The starting design is a 64-residue minibinder that lays its helices against an N-acetyltransferase from Pseudonocardiaceae and pairs a short strand with a strand near the target's N-terminus.

Target sequence: MQPVEINTGTWYLRQIRADSAIDDRPAITAAFNEAALKRYTPQFEIPDLAAAGEYVARRAAEWERDERYSWAIAEPVSGEMVGEVGLKDVDLHQAFANASCWTHPDWRGLGIMGVALRAVLRFGFGALDLHYIGYAHAASNTSSRRVAEKCGFTLDGRLRAAALVDGAREDVLVWSRLATDP

Starting binder sequence: MKKREDFETPEAFFAYMDEVQAELLAEGYSPREAAAFMKEHLDVTNDLIIYRAEKEGRTLVNLR

Here is the predicted structure of the unmutated complex.
């Protein structure tokens, strides 16, 4: 689909960018090299601005292919990227997606993701006509658990030893929201 | 500080906001501190989001 941006009233959910007006590459690089984010997202190796540029390009291309819809969470005064939120594993035929999110380390503890993810859920159920939005996190990731709880996800179960975190196996908690949920 | 209603156009107000931010950064505020200061005193975040999206021709939905 063509990209759509979201006004949450307090945070601007915009396209992830690397251009002369807005350059998200430094924020992306800093976030994915911070210890907590590296621990829970080891599949993303973003050692430098060139790798961050590839990340930006990939996130943009996924919109056109209906594979993933990703937003930079922007502070509206500065334009600064404070995190990312999105719908991944998109299947519009099945009316299905999974939520994905991270908060930049300098912006944690401010309730940003609760606002941003709720807006994305409304977009998914209302504008995309999705039925099911899932969310999953390693059991030790208490920040992600808090996001799931604050955004009204239902805990569906636990996948035994499904994650590798710091060289050790741990369970994955799986959550969902339905279009028919209150 | 000046308010949104002190300006005839969104463009003039946005230019003023850029100046205020630049002064706060020059005084040693971090980007986060400068944003917090401006949000507290100006209370126009929704209008800024709309202006930023319109200026660049973005498709914007309101989901407060």
């Amino acid at each position: 689909m063509q990209p759509v941006e979201i006004n949450t009233g307090t945070w601007y959910l915009r396209q992830i960018r690397a251009d002369s007006a807005i350059d998200d590459r430094p924020a992306i690089t800093a976030a994915f090299n911070e210890a907590a984010l590296k621990r829970y997202t080891p599949q993303f190796e973003i050692p430098d601005l060139a790798a961050a540029g590839e990340y930006v390009a990939r996130r943009a291309a996924e919109w056109e292919r209906d594979e993933r819809y990703s937003w930079a969470i922007a502070e509206p005064v500065s334009g600064e990227m404070v995190g990312e939120v999105g719908l991944k594993d998109v299947d519009l035929h099945q009316a299905f997606a999974n939520a994905s999110c991270w908060t930049h380390p300098d912006w944690r503890g401010l309730g940003i993701m609760g606002v941003a993810l709720r807006a994305v859920l409304r977009f998914g159920f209302g504008a995309l006509d999705l039925h099911y939005i899932g969310y999953a996190h390693a059991a030790s990731n208490t920040s992600s658990r808090r996001v799931a709880e604050k955004c009204g996800f239902t805990l569906d179960g636990r996948l035994r030893a499904a994650a590798l975190v710091d060289g050790a196996r741990e369970d994955v908690l799986v959550w969902s929201r339905l279009a028919t949920d209150p | 500080m000046k308010k949104r209603e002190d300006f005839e156009t969104p463009e003039a107000f946005f230019a003023y906001m850029d100046e205020v931010q630049a002064e706060l950064l020059a005084e040693g505020y971090s980007p986060r501190e400068a944003a917090a200061f401006m949000k507290e005193h100006l209370d126009v975040t929704n209008d800024l989001i709309i202006y930023r999206a319109e200026k660049e021709g973005r498709t914007l939905v309101n989901l407060r």

All structures and outcomes here come from comparing computed models, and none is measured.

The binder's Thr59, Val61 and Leu63 make backbone hydrogen bonds along target Glu5 and Asn7. Its third helix sets Ile49 against target Asn7, Trp11, Tyr12 and Pro76, and all three helices reach the target loop around Val77. Binder Arg32 meets a separate patch at target Asp106, Trp107 and Leu110. Each variant is compared with the parent, the best design so far, and its swaps carry forward only if it improves on that design.

Against the target, the N62P variant is predicted to perform worse than the parent. Asn62 sits in the binder's strand and hydrogen-bonds to target Asn7, while the variant cannot be placed reliably. Proline removes the side-chain amide and constrains the backbone, either of which could unsettle the strand pairing.

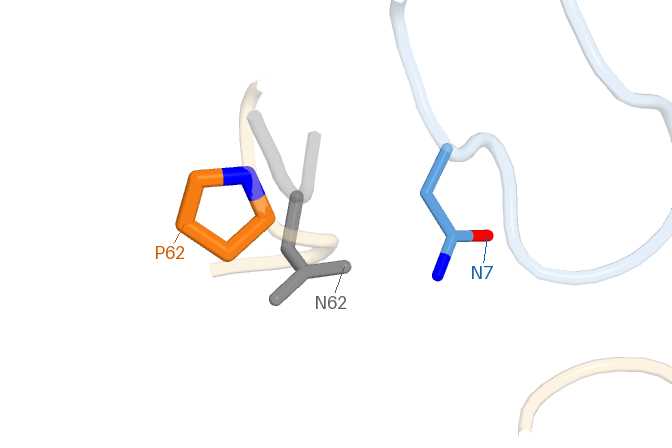
N62P beside target Asn7, with the old side chain in gray, the new one in orange and the target in blue. These views use one predicted model apiece and draw its polar contacts as dashes; some don't hold up in repeat predictions, and the text doesn't count them.

The swap L48I is classed as neutral for predicted affinity. Leu48, in the third helix, rests on target Val77. Isoleucine keeps that contact and adds target Pro76, while binder Ile49 loses touch with target Trp11. Either aliphatic shape seems to suit this loop, and Leu48 stays.

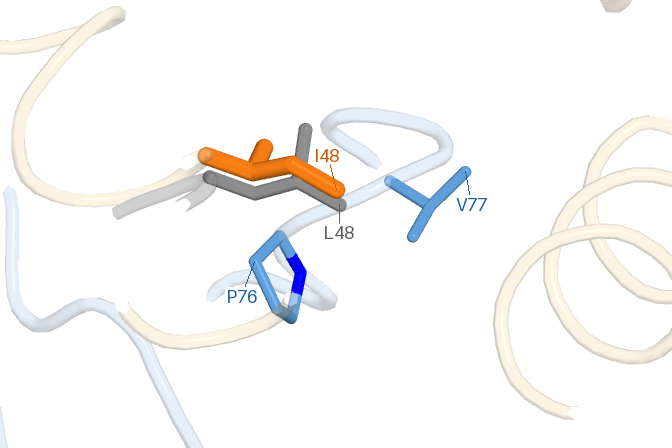
L48I with target Pro76 and Val77.

Next is the binder carrying L48W and A53H, which is expected to underperform the parent in binding the target. In the parent these third-helix positions touch target Val77 and Tyr12, respectively, but the variant has no dependable pose. The larger rings may crowd the helix face, though neither swap is tested alone.

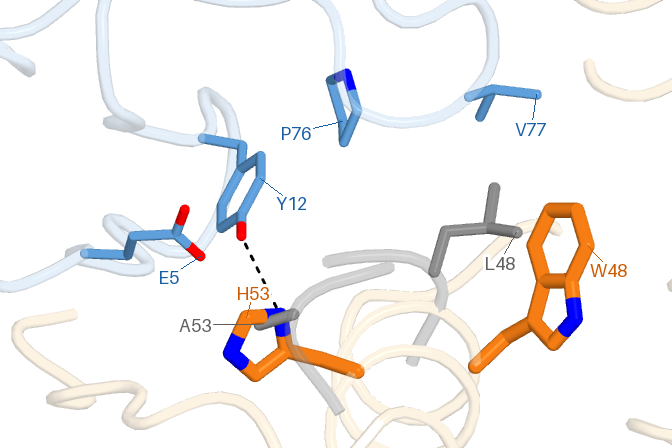
L48W and A53H among target Glu5, Tyr12, Pro76 and Val77.

Of the parent and the variant with R52E and R64E, the better predicted binder is the parent, by a wide margin. Binder Arg52 lies against target Tyr12 and hydrogen-bonds to the backbone of Pro76 and Val77. The binder's terminal Arg64 touches target Thr8 and Gly9 and bonds through its backbone to Arg122. No trustworthy placement emerges for the variant. Glutamate cannot donate hydrogen bonds to backbone carbonyls, a plausible cost at position 52, but the two charge reversals cannot be separated.

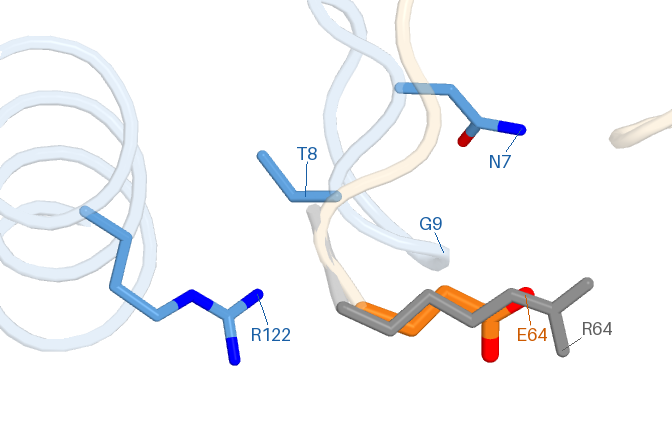
R64E near target Asn7, Thr8, Gly9 and Arg122.

According to the model, R52W together with V61I leaves binding about the same. Binder Trp52 keeps the contact with target Tyr12 and the bond to Pro76, gives up the bond to Val77, and spreads over Ile22, Ser78 and Gly79. In the binder's strand, Ile61 preserves the backbone pairing and the contact with target Val4 while trading Ile6 for Phe123. Gains and losses may balance, and neither swap is kept.

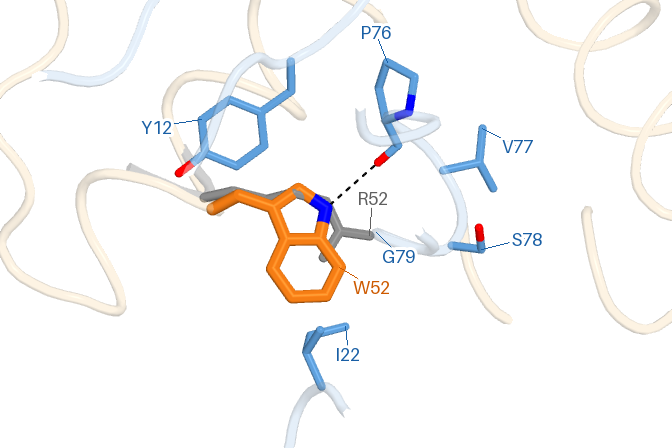
R52W with target Tyr12, Ile22 and the loop from Pro76 to Gly79.

The variant with Q21V and L60H is predicted to perform far worse against the target than the parent. Gln21, in the first helix, only grazes target Val77 and Ser78, whereas Leu60 in the binder's strand lies along target Glu5, Ile6 and Asn7. The variant's position is uncertain. Putting a polar ring in place of that leucine is the likelier cause, although Q21V may contribute.

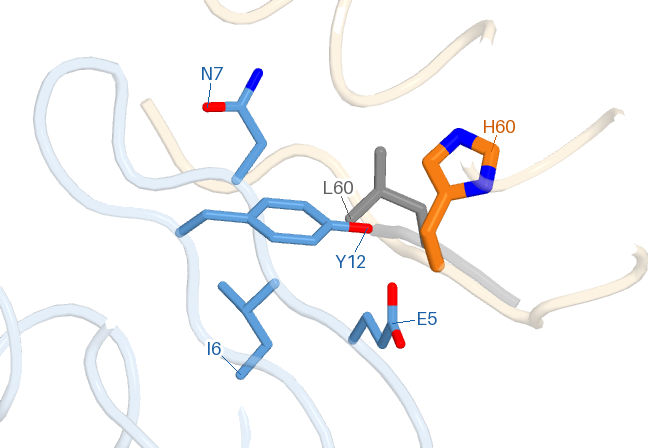
L60H beside target Glu5, Ile6, Asn7 and Tyr12.

For N62Q, the computed verdict is affinity-neutral. The longer glutamine still hydrogen-bonds to target Asn7 and also leans against it. Set beside the proline result, this suggests that the strand accepts either length of amide as long as the bond and a normal backbone survive. Asn62 remains.

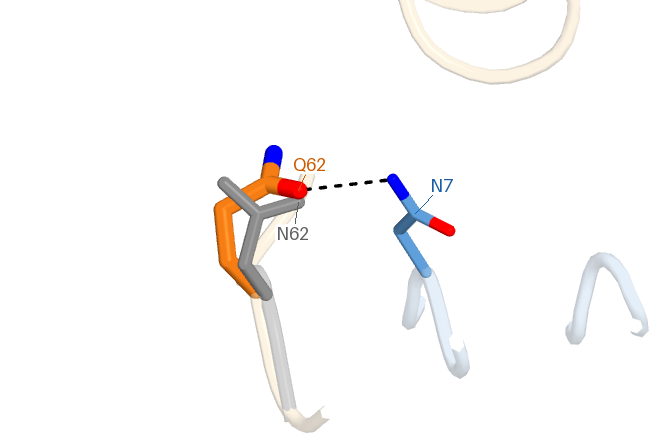
N62Q next to target Asn7.

With R52H and L60N, the binder falls far short of the parent in predicted binding. The model finds no convincing arrangement for it. Histidine may be too short to reach the backbone of target Pro76 and Val77 as arginine does, and asparagine offers little of leucine's nonpolar surface to the target strand. Both variants that make binder Leu60 polar fare very poorly, but each carries another swap.

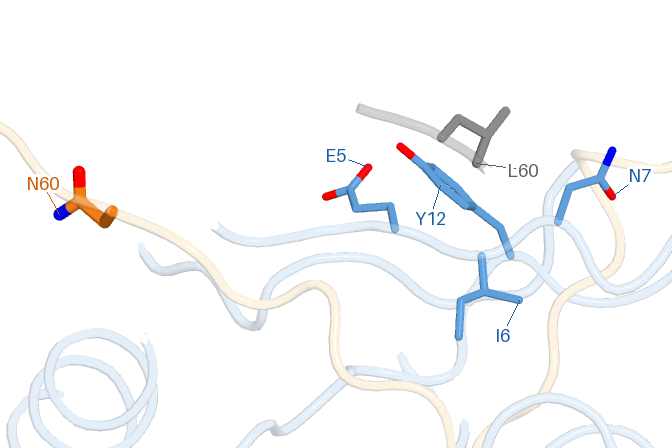
L60N, with the variant laid onto the parent's pose, near target Glu5, Ile6, Asn7 and Tyr12.

Between the parent and the M38L variant, neither is predicted to be the better binder. Leucine in the second helix covers target Val77 as methionine does, so a medium-sized hydrophobic side chain appears sufficient. Among other shifts, binder Arg32 exchanges its contacts with target Asp106 and Leu110 for a salt bridge to Glu80. Met38 is retained.

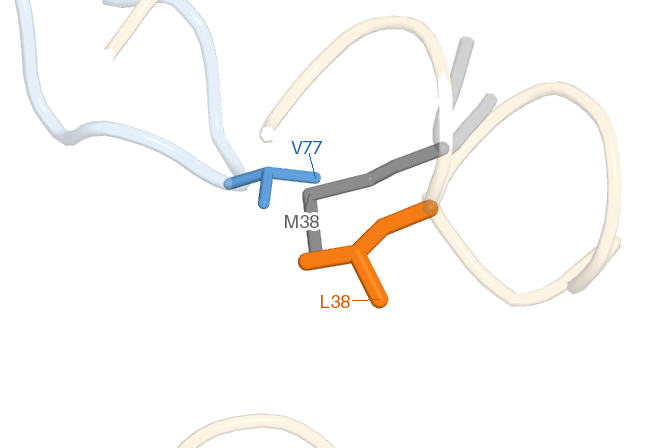
M38L against target Val77.

In the model, R58M combined with V61R sharply decreases binding. Binder Arg58, in the loop before the strand, touches target Glu5 and sits near the like charge of Arg17. Binder Val61 nestles against target Val4 and Ile6 in the middle of the backbone pairing. The variant cannot be positioned with confidence. Methionine should ease the repulsion, so suspicion falls on the long, charged arginine at a hydrophobic site, though its effect is not isolated.

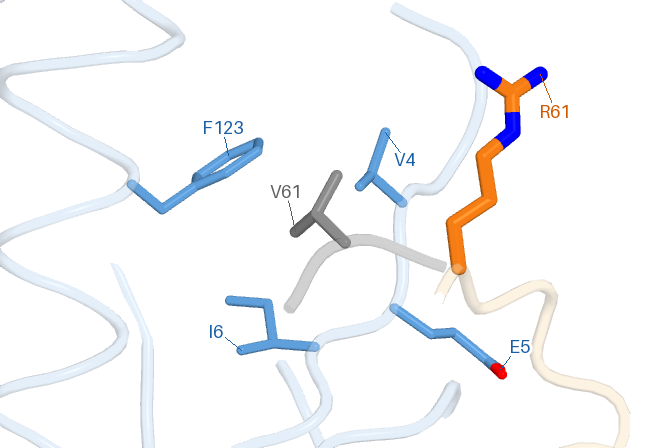
V61R, with the variant laid onto the parent's pose, among target Val4, Glu5, Ile6 and Phe123.

Against the target, the A53R variant is expected to perform on par with the parent. Arginine keeps alanine's contact with target Tyr12 but brings a positive charge close to target Arg17. Elsewhere, binder Arg32 again moves to target Glu80, and binder Val44 picks up target Val77. There seems to be room for a flexible side chain at position 53 without any net benefit, and Ala53 stays.

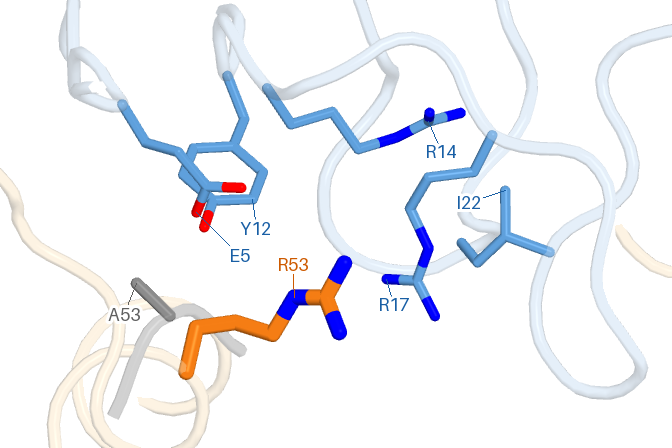
A53R with target Glu5, Tyr12, Arg14, Arg17 and Ile22.

The pair R32M and L48V is classed as neutral for modelled affinity. Binder Met32 still lies on target Trp107 and Leu110 but lacks arginine's hydrogen bond to the Asp106 backbone. Binder Val48 touches target Pro76 in place of Val77. The nonpolar stem of residue 32 may do much of the work on this patch. The parent is unchanged.

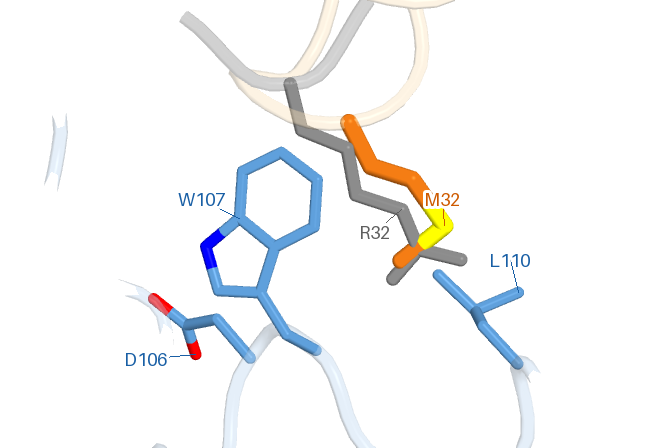
R32M beside target Asp106, Trp107 and Leu110.

Here the binder carries R52K and is predicted to outperform the parent in binding the target. Lysine keeps the hydrogen bonds to the backbone of target Pro76 and Val77 while losing the contact with Tyr12. Binder Gln21 gains a bond to the target Val77 backbone, and binder Arg32 trades its backbone bond and its Leu110 contact for salt bridges with target Glu80 and Asp106. The compact ammonium group may fit the loop's carbonyls better, though the contacts do not settle the cause. R52K is carried forward.

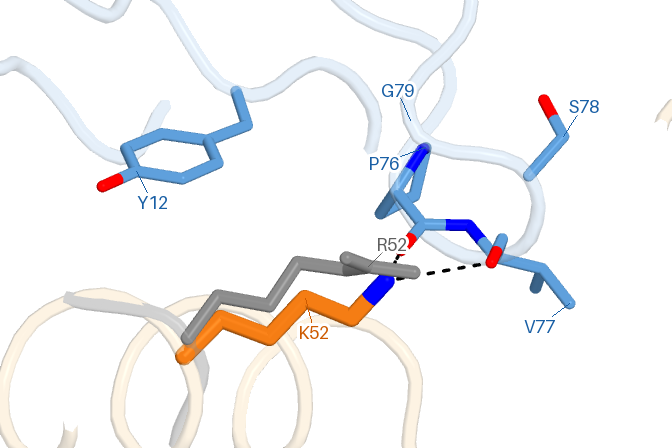
R52K with target Tyr12, Pro76, Val77, Ser78 and Gly79.

Of the Lys52 parent and its Q21R variant, the better predicted binder is the variant. Glutamine's hydrogen bond to the target Val77 backbone gives way to arginine lying across Val77 and Ser78. Binder Arg32 leaves its salt bridges, bonds to the backbone of target Asp106 and Arg108, and returns to Leu110. The longer side chain at position 21 probably covers the loop better, and its charge may suit the nearby target Glu75 and Glu80. Q21R joins the parent.

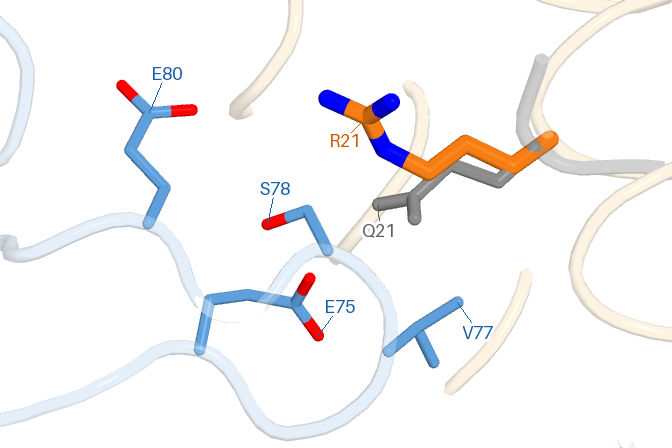
Q21R, with the old binder laid onto the new pose, near target Glu75, Val77, Ser78 and Glu80.

According to the model, L63S greatly decreases binding. In the parent, Leu63 sits just past the binder's strand among target Ile6, Ala119, Arg122 and Phe123, with its backbone bonded to Asn7. The variant has no reliable pose. A small polar serine would leave that largely hydrophobic site unfilled, and since it is the only swap, Leu63 looks like an anchor. The leucine is kept.

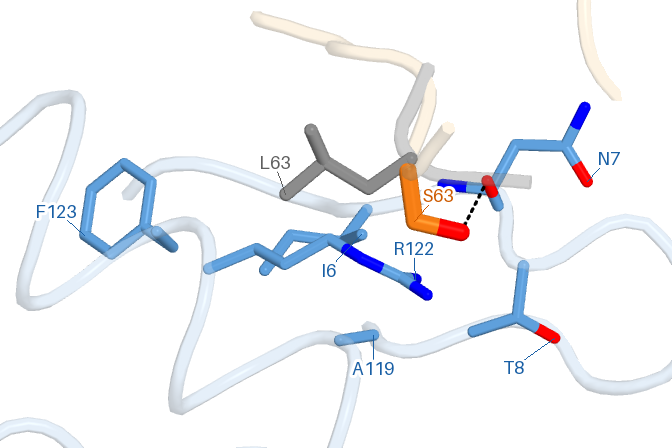
L63S among target Ile6, Asn7, Thr8, Ala119, Arg122 and Phe123.

The variant with T45V and K52W is predicted to perform worse against the target than the parent. Thr45, in the third helix, hydrogen-bonds to the backbone of target Gly9. Valine touches target Thr10 and Pro76 but has no hydroxyl for that bond, and the backbone link from binder Asn46 to Gly9 also disappears. Binder Trp52 covers target Tyr12, Ile22 and Gly79, keeping the bond to Pro76 but not to Val77. The lost polar contacts may outweigh the added packing, and the variant is set aside.

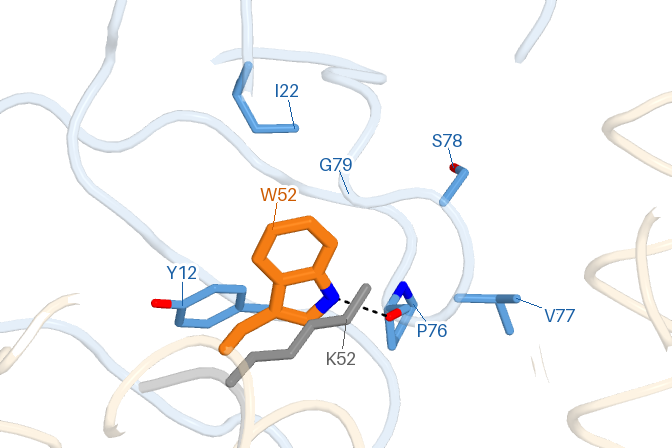
K52W in the T45V variant, with target Tyr12, Ile22 and Pro76 through Gly79.

The pair N46E and K52W is classed as affinity-enhancing in the prediction. Glu46, in the third helix, keeps a hydrogen bond to target Asn7 and packs against Asn7 and Gly9, without asparagine's backbone link to Gly9. Binder Trp52 again trades the bond to target Val77 for contact with Tyr12, Ile22 and Gly79. Binder Arg58 gains a salt bridge to target Glu5, and binder Thr45 loses its bond to Gly9. The T45V variant also gains that bridge and loses the Gly9 bonds, so these changes do not explain the opposite outcomes. The difference points to Glu46, to keeping Thr45, or to both, and tryptophan's own share is unknown. Both swaps are carried forward.

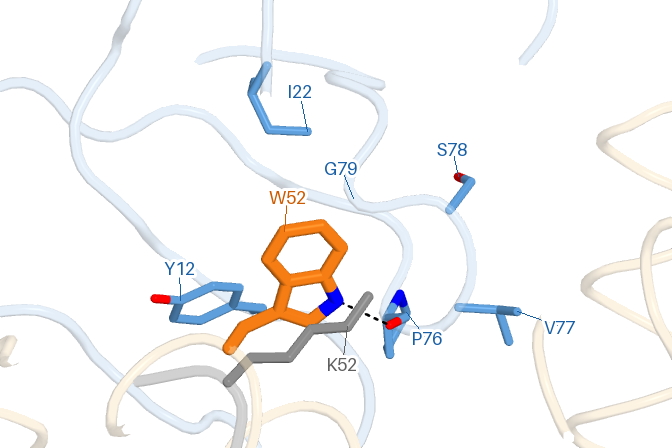
K52W in the N46E variant, with target Tyr12, Ile22 and Pro76 through Gly79.

The best design overall carries Q21R, N46E and R52W relative to the start. It is predicted to bind far better than the starting design, with a confidently modelled interface in which binder Arg21 also forms a salt bridge to target Glu80.

Final binder sequence: MKKREDFETPEAFFAYMDEVRAELLAEGYSPREAAAFMKEHLDVTEDLIIYWAEKEGRTLVNLR

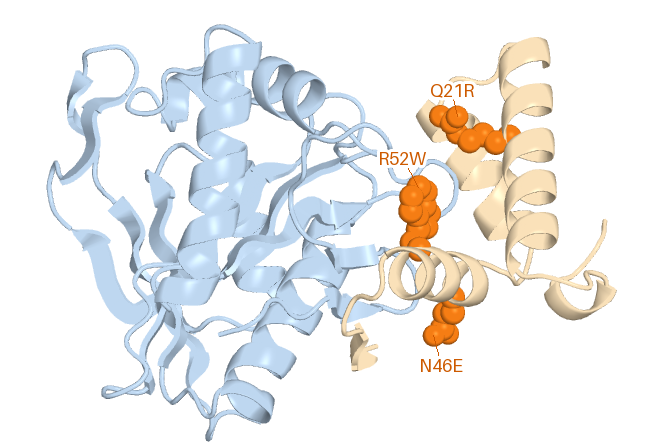
The whole final complex, with the target in pale blue, the binder in pale orange and the side chains changed by Q21R, N46E and R52W as orange spheres.

The predictions favor a binder that pairs its backbone with target Glu5 through Asn7 and supports that pairing with hydrophobic side chains: leucine at 60, valine or isoleucine at 61, and, on the most direct evidence, leucine at 63. An amide at binder position 62 suits target Asn7. Around target Pro76 and Val77, they favor medium-sized nonpolar residues at binder positions 38 and 48, with arginine at 21 reaching toward target Glu80. Binder Ile49 is central to the modelled interface but is never varied, while positions 32 and 53 show some tolerance.

At binder position 52, the predictions favor a side chain able to reach the target Pro76 backbone and donate a hydrogen bond. Lysine improves on arginine, and tryptophan does best alongside Glu46 and Thr45. They argue against proline at 62 and serine at 63. On the less certain evidence of paired swaps, they also discourage polar residues at 60, arginine at 61, glutamate at 52 and 64, histidine at 52, valine at 45, and bulky rings at 48 and 53 together.